Substitutions in a minibinder against a bacterial helix-hairpin-helix domain-containing protein

The target was a helix-hairpin-helix domain-containing protein from bacteria.

Target sequence: MDKFNNIPLENDFPNIGKPATRALINAGYYKLDQLTKVTESEILKLHGVGPKAVRILNEALKGKQLSFAGK

Starting binder sequence: SSLEEEEEELLENILYSDALEMLQDVEEDDPNLPARDRAIARALINGENPARVYRRNPQLRSILLRLRRRMGPGGQATMDFLIRYIEREAQ

The predicted pose of the binder on its target:
Amino acid sequence: MDKFNNIPLENDFPNIGKPATRALINAGYYKLDQLTKVTESEILKLHGVGPKAVRILNEALKGKQLSFAGK
Amino acid sequence: SSLEEEEEELLENILYSDALEMLQDVEEDDPNLPARDRAIARALINGENPARVYRRNPQLRSILLRLRRRMGPGGQATMDFLIRYIEREAQ
Repeated sequence: MDKFNNIPLENDFPNIGKPATRALINAGYYKLDQLTKVTESEILKLHGVGPKAVRILNEALKGKQLSFAGK
Repeated sequence: SSLEEEEEELLENILYSDALEMLQDVEEDDPNLPARDRAIARALINGENPARVYRRNPQLRSILLRLRRRMGPGGQATMDFLIRYIEREAQ
């Protein structure tokens, strides 16, 4: 249990695994629509975020008519 | 200092667990990984002692480096940690 965390642990991400979820939350991302402000390349720099996680996030964003930021 | 050492060990355990989860994802995504190499990677994923797997399988480092190539920079950094961790444990 994380008693010290002022940042919400709740998120609307699809199942991208524990490493990717943790990495996104630690970087300040809790909602899919926040990802429209960052590129795939920026997200792939995070420890724990691999290509599989990015593919799943892309599909989730696409389902909401959203996308990662352009380059 | 003793508390600082406990915190570092906990963080390494988390990072190791994360690295194994990522290894599983990338191993499943590589259709051309030879069956023997896949079995070696799965031994780590399934919790076999990393030093033992390393000593028994001299090709482990090359397997991990191959799988690392399929990842972005963050995933590569996680795999670099995994390789260093295993090699340290095997010394």

All structures and effects described here come from a structural model and remain predictions that no experiment has verified.

(1) Binding with L10E/R70L was predicted to improve over the starting binder, which served as the first baseline. Position 10, in the binder's helix 1, had no stable contact with the target as either leucine or glutamate. Position 70, in helix 4, only grazed target P51 before and after. The visible gain lay elsewhere, in a new salt bridge between binder E28 and target K52. Both substitutions made the binder more negative, which may have suited a site bearing lysines and arginines, but their separate contributions could not be distinguished. Both were carried into the new baseline.

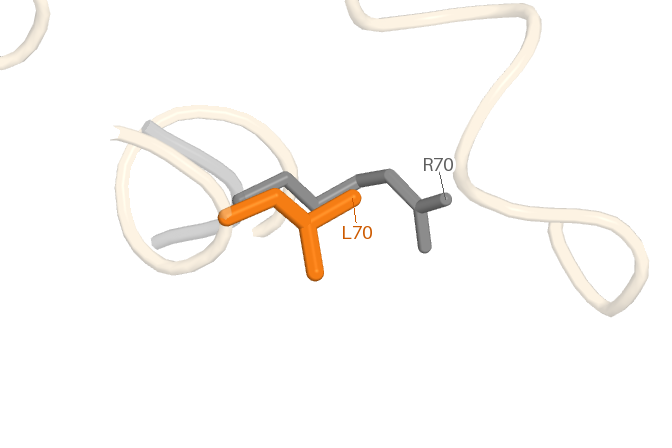
R70L, with no target residue near enough to draw; close-ups show the old side chain in gray, the new one in orange and target residues in blue. In every panel, a dashed line is a polar contact in that particular model; the text follows the consensus of the predictions, so the two can differ.

(2) The candidate carrying E4S was flagged for a possible large loss of predicted affinity. Binder E4, near the start of helix 1, had made no lasting contact with the target, yet with serine there the model could not place the binder with confidence. Serine removes a negative charge and favors a helix less than glutamate does, but the contacts did not explain the result. E4 was retained.

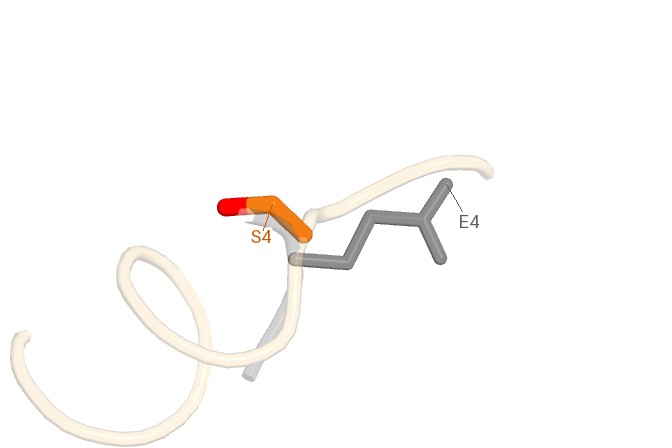
E4S, with no target residue close enough to appear.

(3) The binder was modified through E21D, and its predicted affinity for the target fell sharply. In the baseline, E21 of helix 1 had formed a hydrogen bond to the backbone of target K18 and packed against target P19. The candidate had no reliable bound arrangement. Aspartate keeps the charge but is one methylene group shorter, so it may have been unable to reach the backbone while also covering the proline. Negative charge alone appeared insufficient here, and the baseline was unchanged.

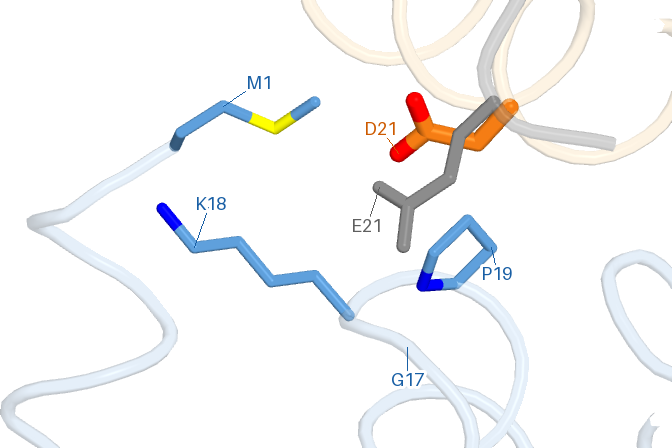
E21D, shown with target M1, G17, K18 and P19.

(4) Binding with A77M was predicted to worsen. Binder A77, in helix 5, lightly touched target H47, and methionine did no more than that. The longer, more flexible side chain thus added bulk without adding useful packing, which may have made it harder to accommodate beside the target loop. Alanine was kept.

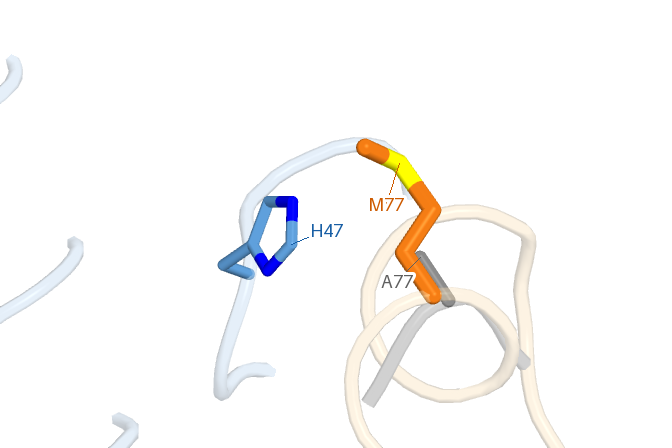
A77M beside target H47.

(5) I14Q was flagged for a possible gain in predicted affinity. Isoleucine at this position in the binder's helix 1 had only brushed target R22, whereas glutamine packed against it. Glutamine is unbranched near the backbone and ends in a neutral amide, so it may have lain more comfortably along the arginine than the stiffer, wholly nonpolar isoleucine. The modelled change was one of packing, with no hydrogen bond identified. I14Q joined L10E/R70L in the baseline.

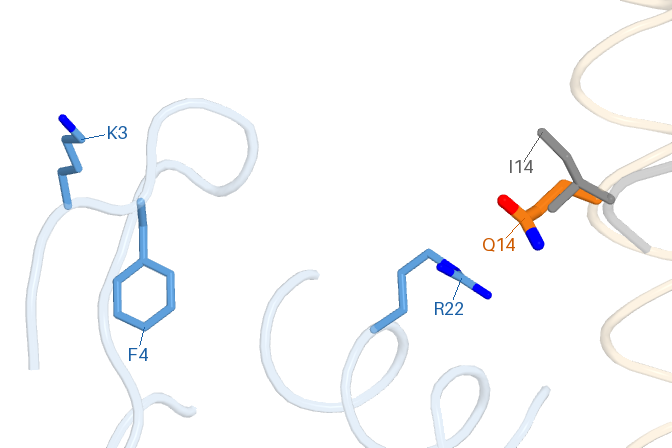
I14Q, shown with target K3, F4 and R22.

(6) With Q14E as the modification, the binder's predicted affinity dropped steeply. The packing of binder Q14 on target R22 gave way to a complex that could not be modelled with confidence. Glutamate is nearly the same shape as glutamine and might have been expected to pair with the arginine. However, binder D18, one helical turn away, already formed a salt bridge with R22, and a second acid so close may have been unfavorable. The contacts did not settle the cause, and Q14 stayed.

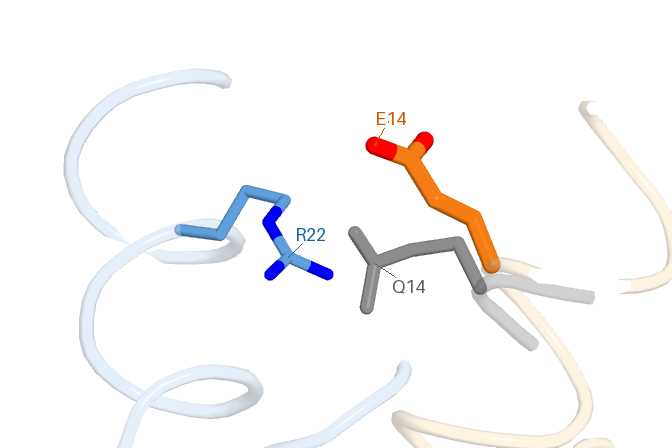
Q14E beside target R22.

(7) Binding with E21Y/L70W was predicted to worsen greatly, and no dependable complex emerged. Tyrosine replaced the binder glutamate that had hydrogen-bonded to the target K18 backbone and rested on P19, while tryptophan put a large ring system where leucine had only skimmed target P51. The earlier result with E21D made position 21 a plausible source of the loss, since neither replacement reproduced both the reach and the carboxylate of glutamate. An effect of the tryptophan could not be excluded, and neither substitution was adopted.

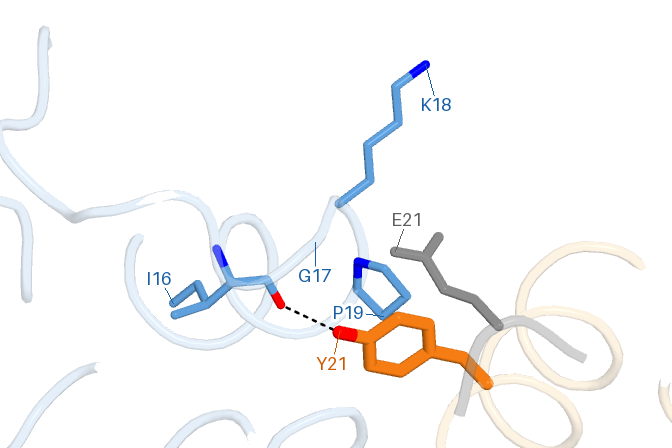
E21Y, shown with target I16, G17, K18 and P19.

(8) G74H/A77H drew a flag for a possible severe loss of predicted affinity. In the baseline, the backbone of binder G74 had been hydrogen-bonded to the backbone of target L44, and binder A77 had packed on target H47. The candidate's position on the target was uncertain. A bond between backbones requires the chains to approach closely, which glycine permits by having no side chain. Histidines on successive turns of helix 5 may have prevented that approach, although the loss could not be assigned to either one. The baseline stood.

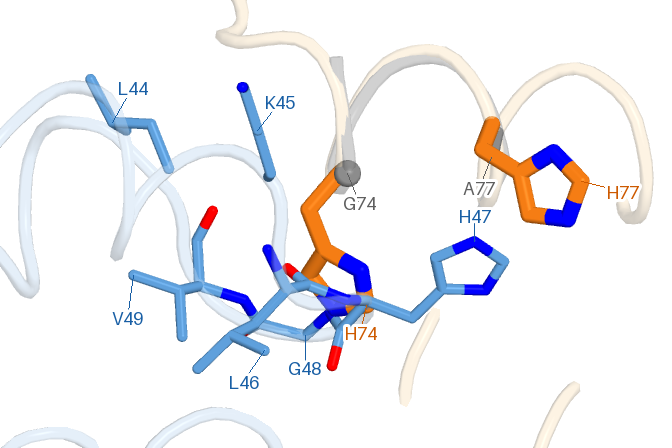
G74H/A77H laid onto the earlier design's pose, with target L44, K45, L46, H47, G48 and V49.

(9) The binder was altered through D18K, and its predicted affinity fell by a wide margin. D18, in helix 1, had packed on target P19 and formed a salt bridge with target R22. With lysine, the model found no convincing way to dock the binder. The charge reversal removed the acidic partner of R22 and would have set a positive group near it, probably turning attraction into repulsion. D18 was retained.

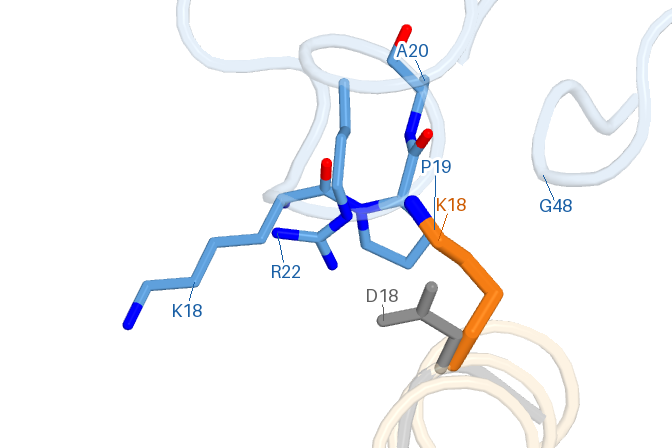
D18K overlaid on the earlier design's pose, with target K18, P19, A20, R22 and G48.

(10) Binding with T78N was predicted to improve greatly. Threonine at this position in the binder's helix 5 had made only glancing contact with target H47 and G48, whereas asparagine formed a hydrogen bond to the G48 backbone. Its amide extends farther than the threonine hydroxyl and suits a glycine-containing loop, where backbone groups are readily exposed. Packing also appeared elsewhere, with binder M22 against target V49 and binder M71 against target P51. This suggested that the new bond helped seat the surrounding surface more closely. The baseline became L10E/I14Q/R70L/T78N.

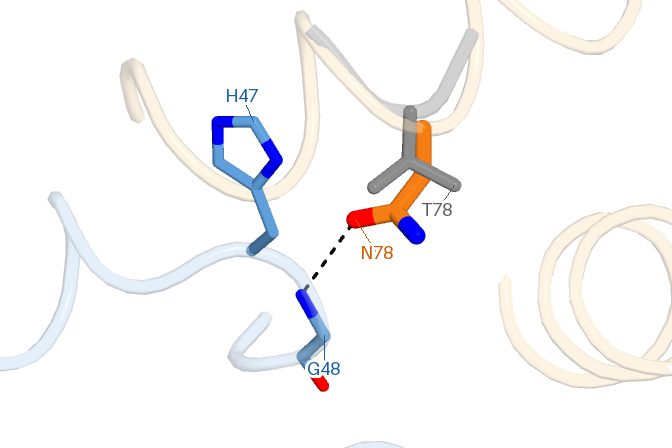
T78N, shown with target H47 and G48.

(11) L70Y/G74S was flagged for a possible large loss of predicted affinity. Binder L70 had been in marginal contact with target P51, and binder G74 had supplied the backbone hydrogen bond to target L44. No trustworthy bound structure was obtained for the candidate. As in G74H/A77H, the glycine had been replaced, and even the small serine side chain may have crowded the meeting of the backbones. This candidate alone could not separate that effect from the effect of the tyrosine. Neither substitution was carried forward.

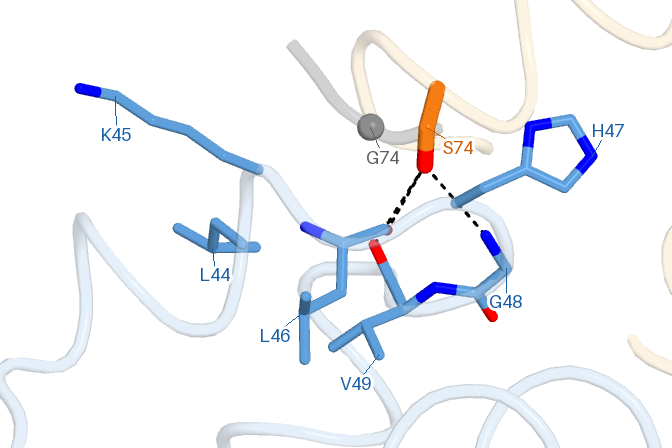
G74S, shown with target L44, K45, L46, H47, G48 and V49.

(12) The modification D25Y/A77H lowered the binder's predicted affinity substantially. Here the complex could still be examined. D25, in helix 1, had both packed on target K52 and formed a salt bridge with it; tyrosine kept the packing but, being uncharged, lost the bridge. Histidine at binder position 77 packed on target H47, as alanine had. The contacts of binder M22 with target V49 and binder M71 with target P51 also disappeared. The missing charge pair and the added bulk may each have loosened the fit, so neither substitution could be singled out. The baseline was unchanged.

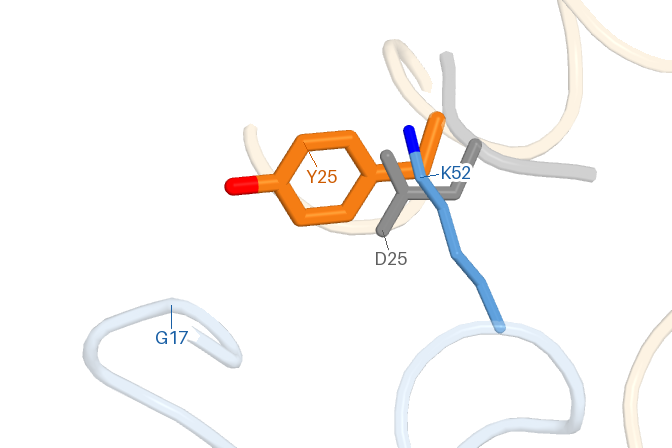
D25Y, shown with target G17 and K52.

(13) Binding with Q14R was predicted to weaken markedly. Where binder Q14 had rested against target R22, the arginine candidate gave no well-defined complex. Repulsion between the arginines was a reasonable inference, but it could not be the whole account of this position, because negatively charged glutamate had also fared poorly. Together, the results suggested that a charge of either sign suited it less well than a neutral amide. Q14 was kept.

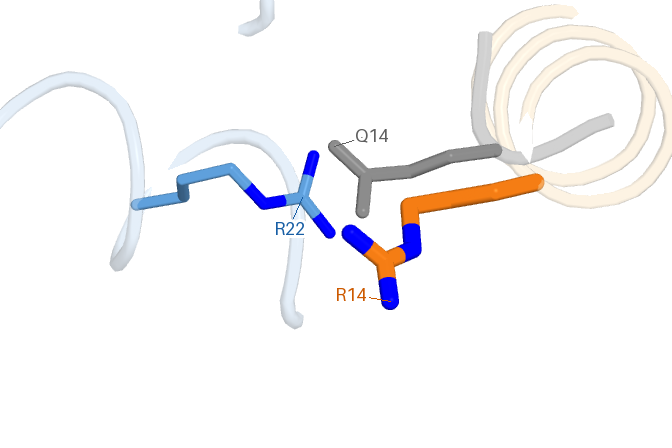
Q14R beside target R22.

(14) The flag on Q14Y was a possible major loss of predicted affinity. The model again failed to position the binder reliably once the glutamine that packed on target R22 was gone. Tyrosine is neutral and can stack against arginine, but its rigid ring may have been too large for this edge of the interface. Neutrality was therefore apparently not enough, and the preference seemed to be for a slender, flexible, uncharged side chain. The baseline retained Q14.

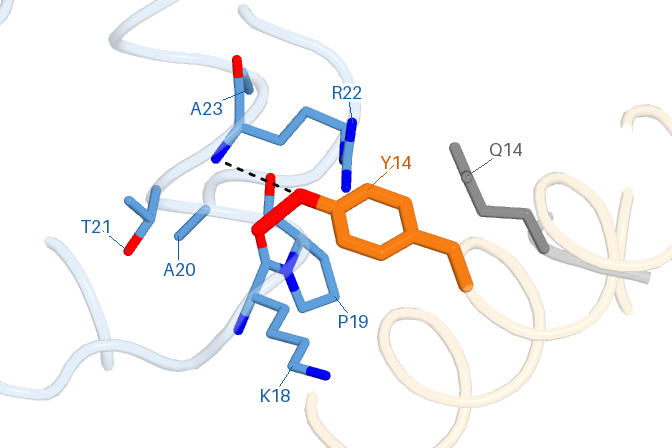
Q14Y, shown with target K18, P19, A20, T21, R22 and A23.

(15) The binder was changed through D25F/L70F, and its predicted affinity declined sharply. Phenylalanine replaced both the aspartate that had packed and paired with target K52 and the leucine that had grazed target P51. The resulting complex was too uncertain for new contacts to be assigned. Like D25Y/A77H, this candidate exchanged the acid at position 25 for an aromatic ring, consistent with a need for the salt bridge. Position 25 had not been changed alone, however, so that reading remained an inference. Neither substitution was kept.

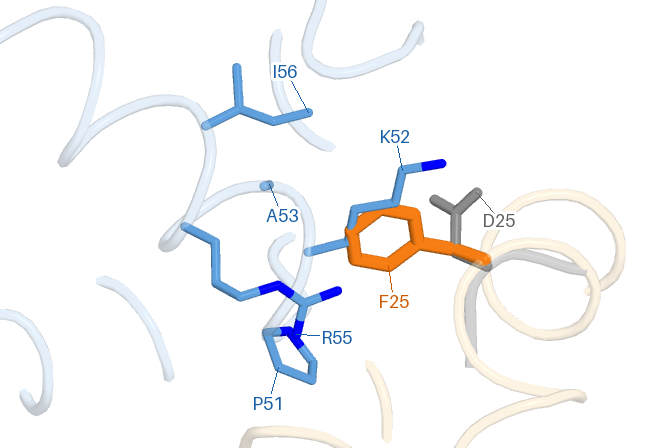
D25F laid onto the earlier design's pose, with target P51, K52, A53, R55 and I56.

(16) Binding with L70Y was predicted to hold at about the baseline level. Tyrosine touched target P51 as lightly as leucine had, and although the neighboring binder M71 no longer packed on P51, this had little net effect. Position 70 thus appeared able to accept a tyrosine ring without profiting from it. The result also pointed to G74S, alone or in combination with the tyrosine, as the cause of the loss in candidate 11. L70 remained in the baseline.

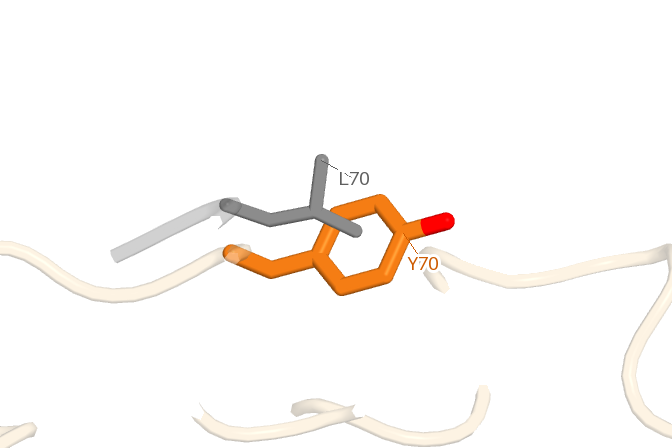
L70Y, with no target residue near enough to be shown.

The best design overall was candidate 10, which carried L10E/I14Q/R70L/T78N. Its predicted binding was far better than that of the starting binder, and its interface was modelled with confidence.

Final binder sequence: SSLEEEEEEELENQLYSDALEMLQDVEEDDPNLPARDRAIARALINGENPARVYRRNPQLRSILLRLRRLMGPGGQANMDFLIRYIEREAQ

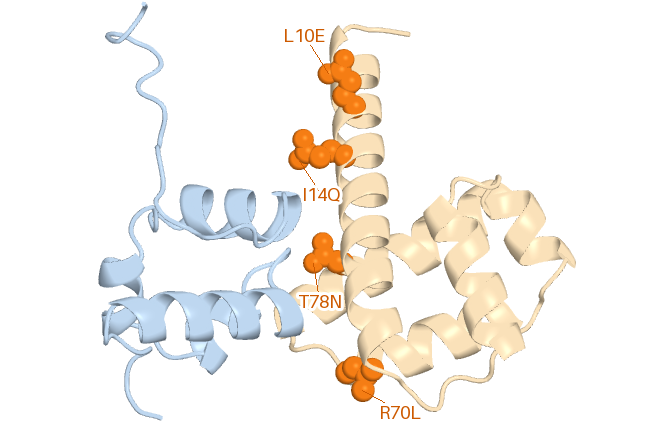
The whole final complex, with the target in pale blue, the binder in pale orange and the side chains that differ from the start as orange spheres.

The predictions favored a binder that met the target's basic residues with precisely placed acids on helix 1. Binder D18 paired with target R22, D25 and E28 with target K52, and D29 with target R55. Position 21 favored the full length of glutamate, which reached the target K18 backbone and packed on P19. Position 14 favored neutral glutamine against target R22. Nonpolar packing came from binder M22 on target P19, G48 and V49, and from binder M71 and P73 on target P51 and K45, respectively.

Along the target stretch from L44 to G48, the predictions favored a close approach by helix 5: glycine at binder position 74 for the backbone bond to L44, a small alanine at 77 against H47, and asparagine at 78 to bond with the G48 backbone. They disfavored reversing the charge at 18, shortening the side chain at 21, placing a charge or an aromatic ring at 14, and enlarging 77. Evidence against replacing G74 or putting an aromatic residue at 25 came only from paired substitutions and was less direct. Position 70 tolerated leucine or tyrosine, but the large predicted loss with E4S showed that a residue outside the interface was not necessarily free to change.